# Side-chain swaps in a minibinder against the tail terminator protein

The target is the tail terminator protein.

Target sequence: MSESKAVSAVMSKLKDVLGPVPLAVENQRFPELPSNGLWAAAFYLPASCRPVTLGQDGYDRLEAITQLDLNAPLQSGTFELRELADEVRGHFTAGTSLTYNGQEVRIRSCETSPGREVDNCYRVSLSIGWYSHINR

Starting minibinder sequence: SDADRREMLAFAKQLFSLLGLPDEYEAFAENGLATYQRLVREGLPFTLDAIRENGFPDASEETLRLISAVFRMADFYERASQ

The two are predicted to dock like this:
Amino acid sequence: MSESKAVSAVMSKLKDVLGPVPLAVENQRFPELPSNGLWAAAFYLPASCRPVTLGQDGYDRLEAITQLDLNAPLQSGTFELRELADEVRGHFTAGTSLTYNGQEVRIRSCETSPGREVDNCYRVSLSIGWYSHINR
Amino acid sequence: SDADRREMLAFAKQLFSLLGLPDEYEAFAENGLATYQRLVREGLPFTLDAIRENGFPDASEETLRLISAVFRMADFYERASQ
């Protein structure tokens, strides 16, 4: 399904950029979270899917947000986490194209949240807005 | 935790604003936490039908999909924190 390929285009790129940093995705059972290292979580937020062409073999425009949360232990300082956030942001700038198995995704925006303390983590989030034209 | 719940609401506010749905955020801000807590307490899934029936009977399908995503994010962090 073209939607699943579009989501995979974003997730595959995130995994490549994050490298050895563990990435949890939704629908995982209670992952073992690092207590002394960086970790990430990603969430898919579909926004709309609307026709952009007429006819049987036309396209729909899928618009969505992928939220990436980057977490660090509270006692570890913030430099490494901010450096990782900068690196991720650099790969998801507006106008960037990503492709997975022939499905193209275009990045519309990548907004970084202020860092904040949540439970026992320091967290920075990136909101990655994107769209893709998917087969009907 | 209360911090996780406040973060869920702040994130939802940002998302609804970015998508041009401020009225839908107002409904979410009023009923979202109570609906989330009810679904978790009763062991119900975060499906569009369950969300519609338990707090958002007049919401569009697009709005229900967004609410479902926010609830799944909140549930992930609650489970991850044990």

All structures and effects on binding described here are inferred by computation, and none has been measured.

## Trial 1: R79K

The starting design is the first parent, the design against which a swap is judged. Its R79, on helix 4, has no lasting contact with the target. With lysine in its place, predicted binding is essentially unchanged. K79 rests against target R29, and binder A80 meets target L33, but repulsion between K79 and R29 may cancel any benefit. The swap is not kept.

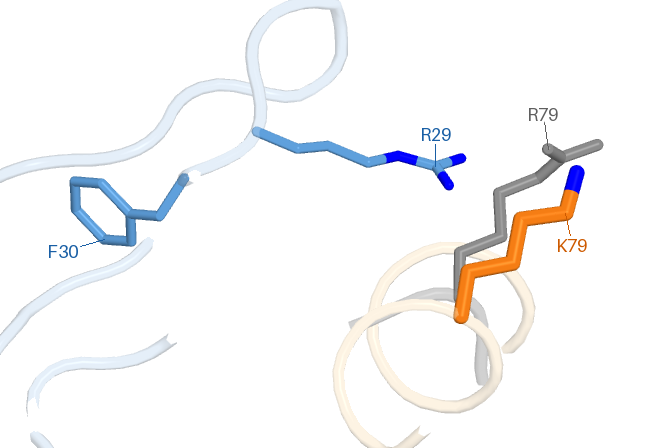
R79K is shown with the old side chain in gray, the new one in orange, and target R29 and F30 in blue. Throughout, dashed lines are the polar contacts of just the one model drawn; the text follows the consensus of the predictions, so the two can differ.

## Trial 2: S1R

Arginine replaces S1, which lies in a loop at the binder's N terminus and grazes target D119. The swap is predicted to be neutral. R1 finds no regular partner, perhaps because a chain end is too mobile to hold a salt bridge. The parent keeps serine.

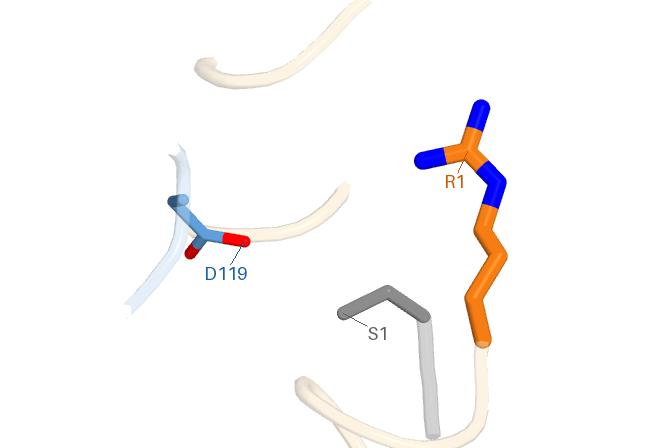
S1R is shown with target D119.

## Trial 3: S81L

Binder S81, at the end of helix 4, also brushes target D119. Changing it to leucine leaves predicted binding about the same. L81 lies more fully against D119, but a nonpolar side chain probably gains little from a charged neighbor. S81 stays.

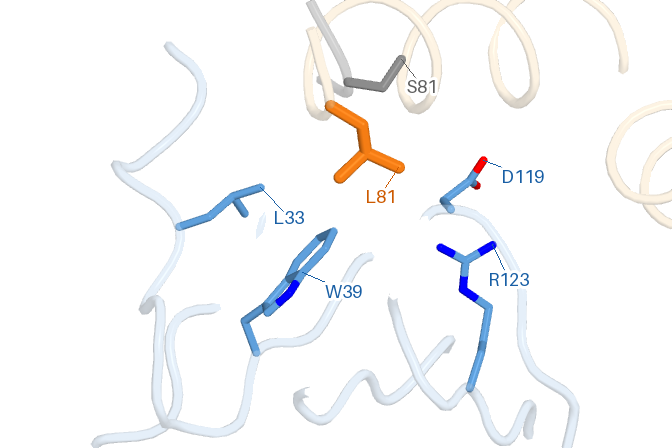
S81L appears with target L33, W39, D119 and R123.

## Trial 4: D4E

On binder helix 1, D4 sits near another negative residue, target D119. Lengthening it to glutamate is predicted to be neutral. Binder E7 now touches target V118 and is no longer close to target D69, but E4 still faces D119, so that repulsion presumably persists. The parent is retained.

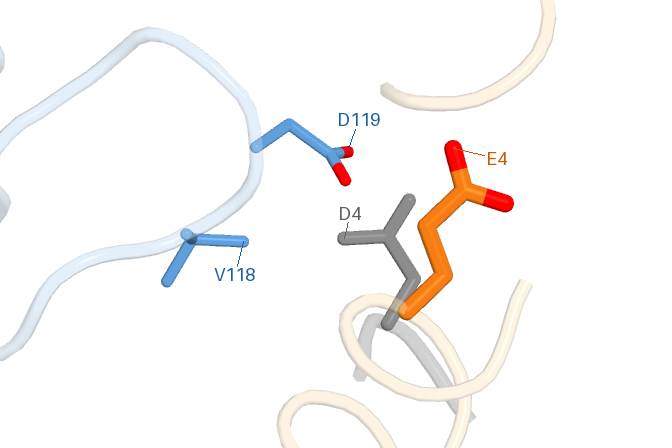
D4E is drawn beside target V118 and D119.

## Trial 5: Q14R

This swap puts arginine at binder Q14, a helix 1 residue in light contact with target E111 and S127. Predicted binding is improved, and the variant becomes the parent. Binder L19 gains contact with target I65, while R14 lies near the similarly charged target R116, which does not explain a gain. The added nonpolar packing or a longer-range attraction to target E111 may contribute.

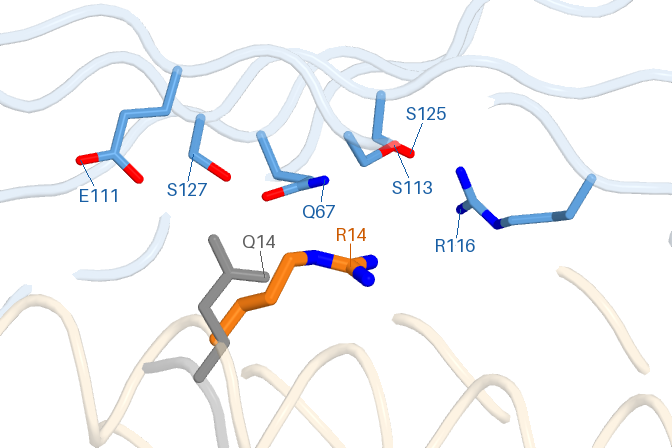
Q14R is shown among target Q67, E111, S113, R116, S125 and S127.

## Trial 6: E7S

Binder E7, on helix 1, forms salt bridges with target R116 and R123, although it also lies near target D69. With serine there, the design is less likely to bind, by the model. S7 no longer engages the target. The lost salt bridges probably outweigh any relief from repulsion by D69, and E7 stays.

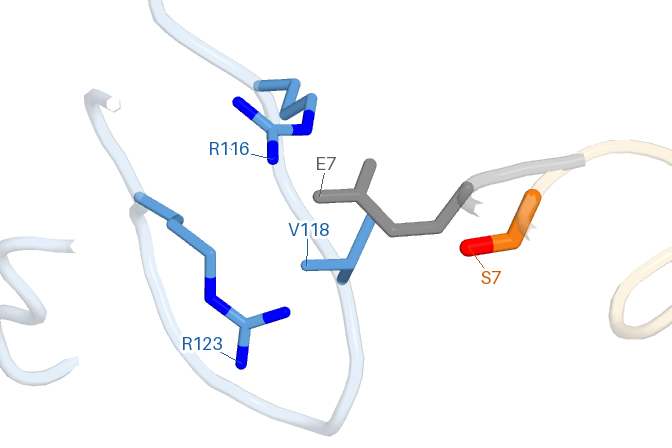
E7S appears with target R116, V118 and R123.

## Trial 7: R14K

The parent's R14, near target R116, is exchanged for lysine. Predicted binding is about the same. K14 makes only glancing contact with target E111, S113 and S127. This suggests that the advantage over glutamine comes from a long, positive side chain rather than anything unique to arginine. The parent keeps R14.

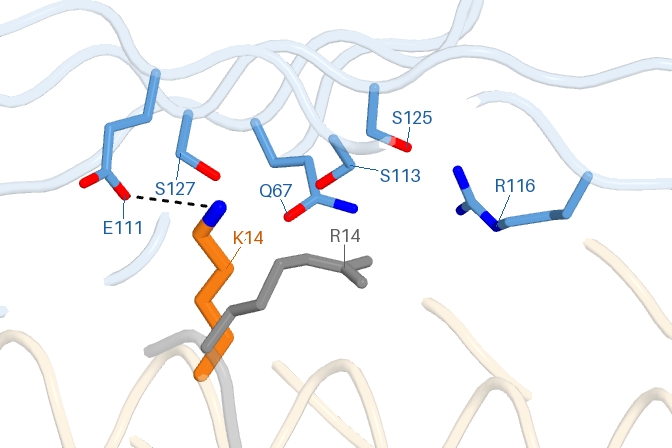
R14K is shown among target Q67, E111, S113, R116, S125 and S127.

## Trial 8: L66V

Binder L66, on helix 4, skims target P46 and A47 and is here shortened to valine. Predicted binding is greatly improved, and the swap joins Q14R in the parent. V66 only grazes target L45, while binder R65 gains a hydrogen bond to the backbone of target A47. These contacts hardly account for so large an effect. Possibly the smaller side chain lets helix 4 settle better against the target strand.

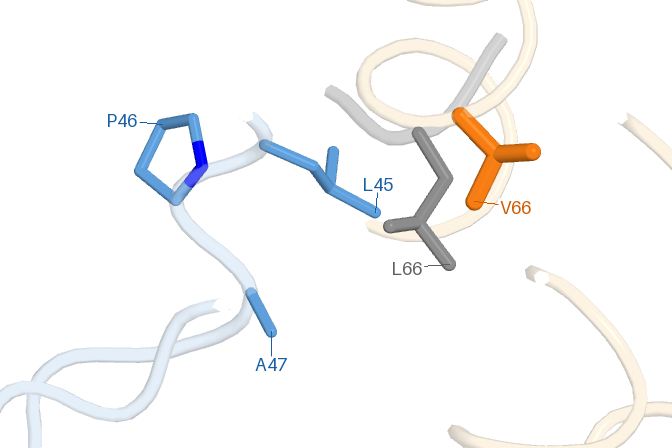
L66V is drawn with target L45, P46 and A47.

## Trial 9: M73W

Tryptophan replaces binder M73, which projects from helix 4 onto target F43. The swap is predicted to be deleterious and is dropped. W73 still meets F43 and adds a hydrogen bond to target D69, but binder R65 and R72 lose their bonds to the target backbone at A47 and Y44, respectively. The bulky ring may push the helix out of position.

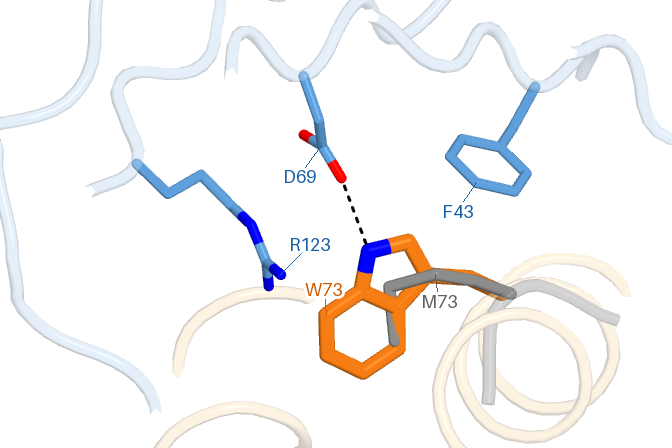
M73W appears with target F43, D69 and R123.

## Trial 10: F11R

Binder F11, on helix 1, rests against target Q67. Arginine in its place makes the design more likely to bind, by the model, and is carried forward. R11 forms a salt bridge with target D69, despite the nearby positive charges of target R116 and R123. Binder M73 now reaches Q67, and binder Y77 gains a hydrogen bond to target N71 and contact with target D119. This polar patch seems better served by a charged partner than by a nonpolar ring.

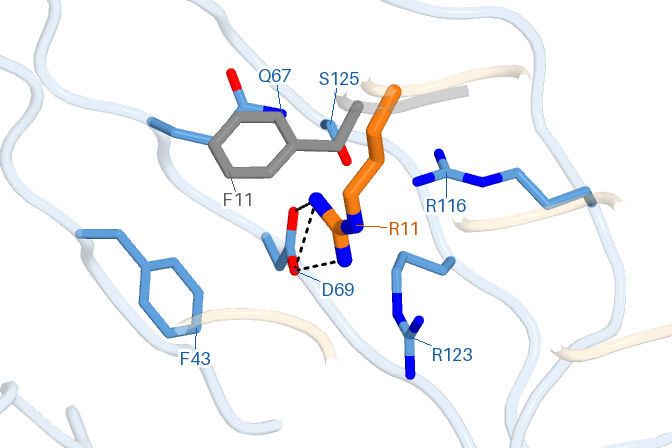
F11R is shown among target F43, Q67, D69, R116, R123 and S125.

## Trial 11: Y77E

On binder helix 4, Y77 lies against target W39, F43, D69, D119 and R123 and hydrogen bonds to D69 and N71. When it becomes glutamate, predicted binding is sharply reduced. E77 makes a salt bridge with R123, but gives up the aromatic contacts and hydrogen bonds and brings negative charge close to D69. An ion pair apparently cannot replace tyrosine's ring and hydroxyl. Y77 stays.

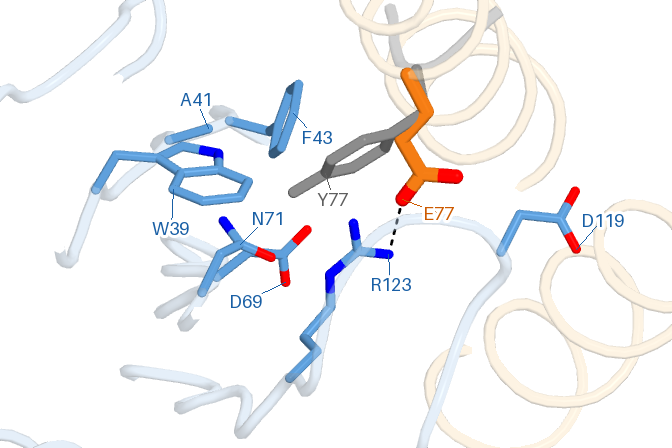
Y77E is drawn with target W39, A41, F43, D69, N71, D119 and R123.

## Trial 12: R65D

Aspartate reverses the charge of binder R65, the helix 4 residue that hydrogen bonds to the backbone of target A47. The swap is predicted to be neutral and is not kept. D65 loses the bond and merely brushes target L45 and P46. That bond therefore looks dispensable, and is unlikely to be the main source of the gain from L66V.

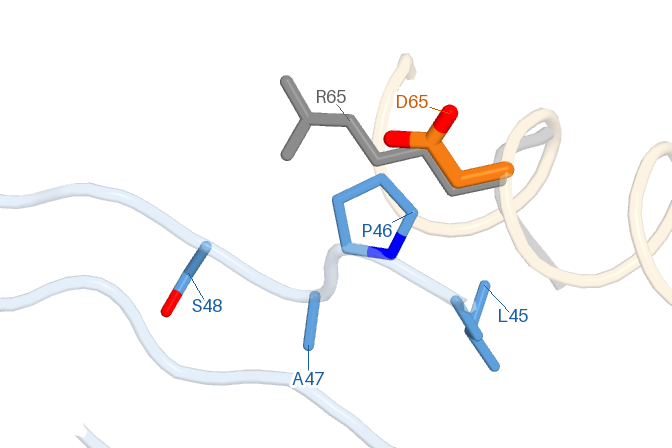
R65D appears with target L45, P46, A47 and S48.

## Trial 13: S17E

Binder S17, on helix 1, has no consistent partner on the target. Glutamate here leaves predicted binding essentially unchanged. E17 also stays clear of the interface, so its charge probably has little to act on. The parent keeps serine.

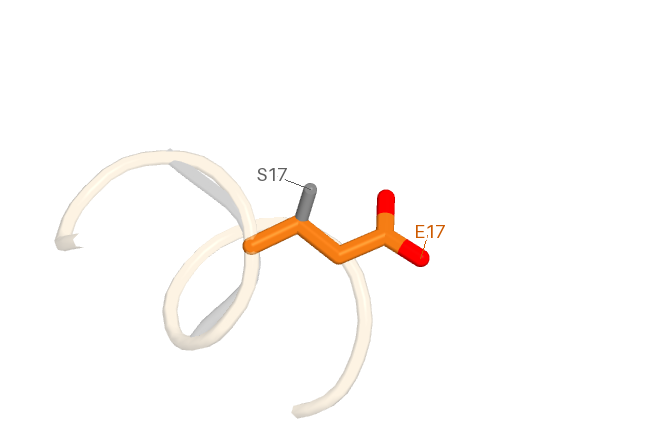
S17E is shown with no target residue near enough to draw.

## Trial 14: F76W

Binder F76, on helix 4, nestles among target A24, F30, W39, A41 and F43. Enlarging it to tryptophan makes the design about equally likely to bind, by the model. W76 trades F30 for target E26 and R29 and hydrogen bonds to the E26 backbone, while the backbone bond from binder R65 shifts from target A47 to P46. This patch seems to accept either ring, and F76 is retained.

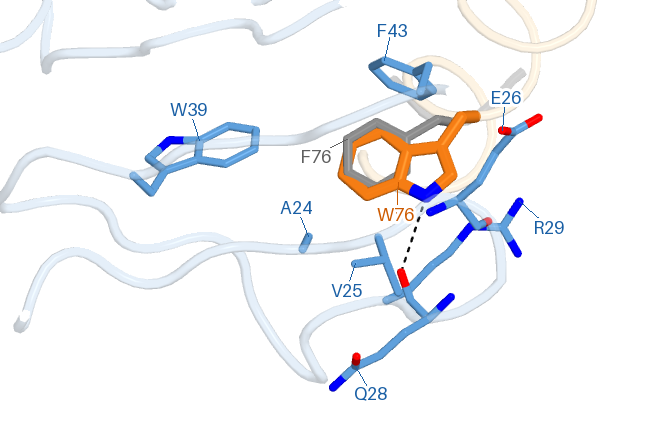
F76W is shown among target A24, V25, E26, Q28, R29, W39 and F43.

## Trial 15: E62A

Binder E62, on helix 4, makes slight contact with target A47. Trimming it to alanine is predicted to be neutral. A62 loses that contact, and binder R65 again switches its bond from target A47 to P46. The glutamate probably contributes little, and the parent stands.

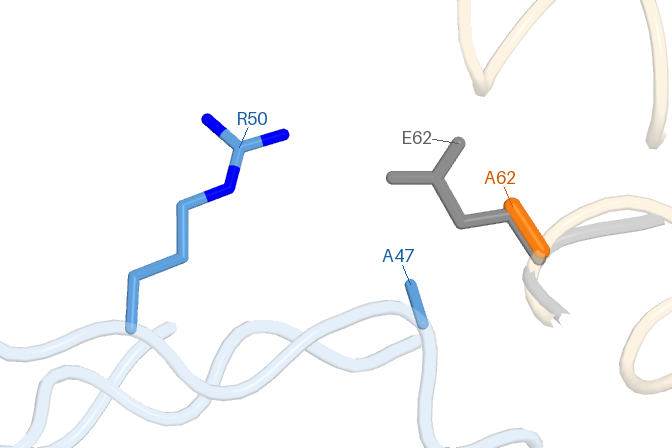
E62A is drawn with target A47 and R50.

## Trial 16: L15W

Tryptophan replaces binder L15, which extends from helix 1 onto target L45 and I65. The design is far less likely to bind, by the model, so L15 stays. W15 keeps L45 but exchanges I65 for contact and a hydrogen bond with target Q67. Binder V66 and A80 gain packing, yet binder Y77 loses its bond to target N71 and binder E7 approaches target D69. The large ring probably distorts a fit that suits leucine.

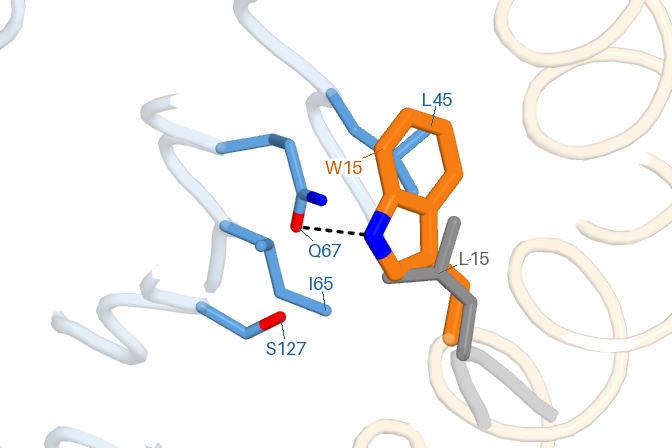
L15W appears with target L45, I65, Q67 and S127.

## Trial 17: M73F

Binder M73, now lying against target F43 and Q67, is changed to phenylalanine. Predicted binding is reduced, and methionine is retained. F73 keeps both neighbors, but binder Y77 loses contact with target F43 and D119. Binder R72 meets F43 and, as with M73W, loses its bond to the backbone of target Y44. Together, the two swaps suggest that flexible methionine fits where a rigid ring disturbs its surroundings.

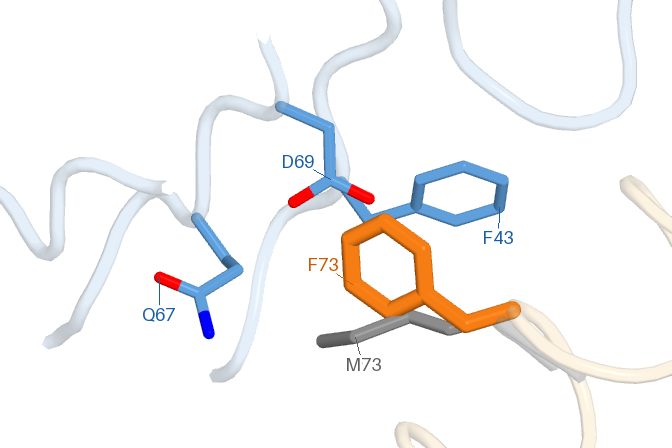
M73F is shown with target F43, Q67 and D69.

## Trial 18: V66F

The parent's V66, in light contact with target L45, becomes phenylalanine. This swap is predicted to be strongly deleterious and is discarded. Binder F66 and M73 both press against L45, but binder R72 and Y77 lose their hydrogen bonds to target Y44 and N71, respectively. Valine outperforms both leucine and phenylalanine, which suggests that bulk here keeps helix 4 from seating well.

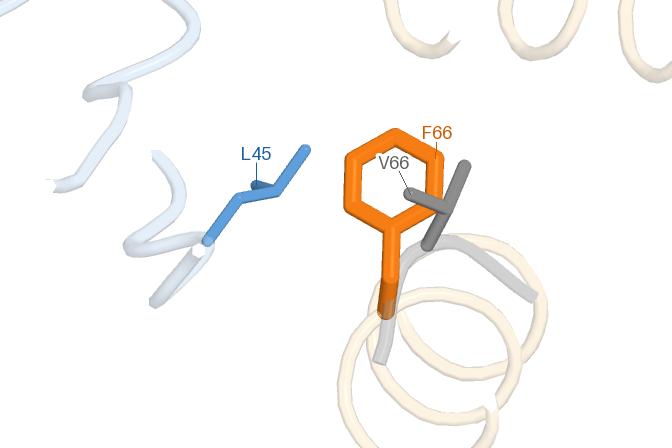
V66F is drawn beside target L45.

## Trial 19: A12G

Glycine replaces binder A12, a helix 1 residue without persistent target contacts. Predicted binding is about the same. G12 does not engage the target either, and any cost to helix stability seems too small to affect the outcome. The parent keeps alanine.

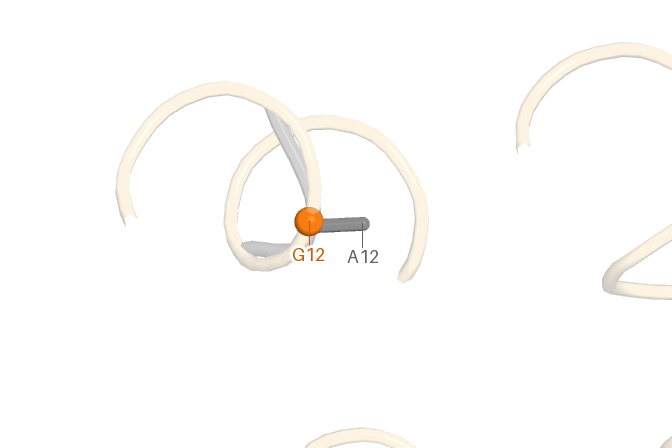
A12G is shown with no target residue close enough to include.

## Q14R + L66V + F11R

The best design overall carries Q14R + L66V + F11R. It is far more likely to bind than the starting design, by the model, and its interface is predicted with confidence.

Final sequence: SDADRREMLARAKRLFSLLGLPDEYEAFAENGLATYQRLVREGLPFTLDAIRENGFPDASEETLRVISAVFRMADFYERASQ

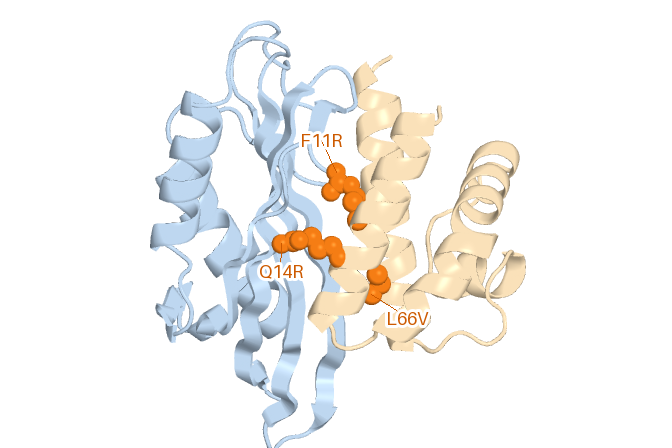
The final complex has the target in pale blue and the binder in pale orange, with the side chains changed by Q14R + L66V + F11R as orange spheres.

## What the target wants from a binder

The predictions favor a binder that lays helices 1 and 4 across the target's strands with side chains of closely matched size. Around target W39 and F43, they favor aromatic residues: phenylalanine or tryptophan at binder position 76, and tyrosine at 77, which also hydrogen bonds to target D69 and N71. Binder position 73 does better with methionine than with either ring tried. Around target L45 and I65, binder L15, L19 and A69 supply aliphatic packing, and valine is the preferred residue tested at 66.

On the polar patch, the predictions favor complementary charges, with binder E7 facing target R116 and R123 and binder R11 facing target D69. Binder position 14 takes arginine or lysine, and in the final model R14 lies against target S113 and hydrogen bonds to the backbone of target T112. Binder R72 links target E26 with the backbone of target Y44, although no swap tests it directly.

The changes to avoid, by the model, are bulky rings at binder positions 15, 66 and 73, loss of the acid at 7, and an acid in place of Y77. The swaps tried at 1, 4, 12, 17, 62, 65, 79 and 81 make little predicted difference. A new contact alone is a poor guide, since several deleterious swaps add one while disturbing others.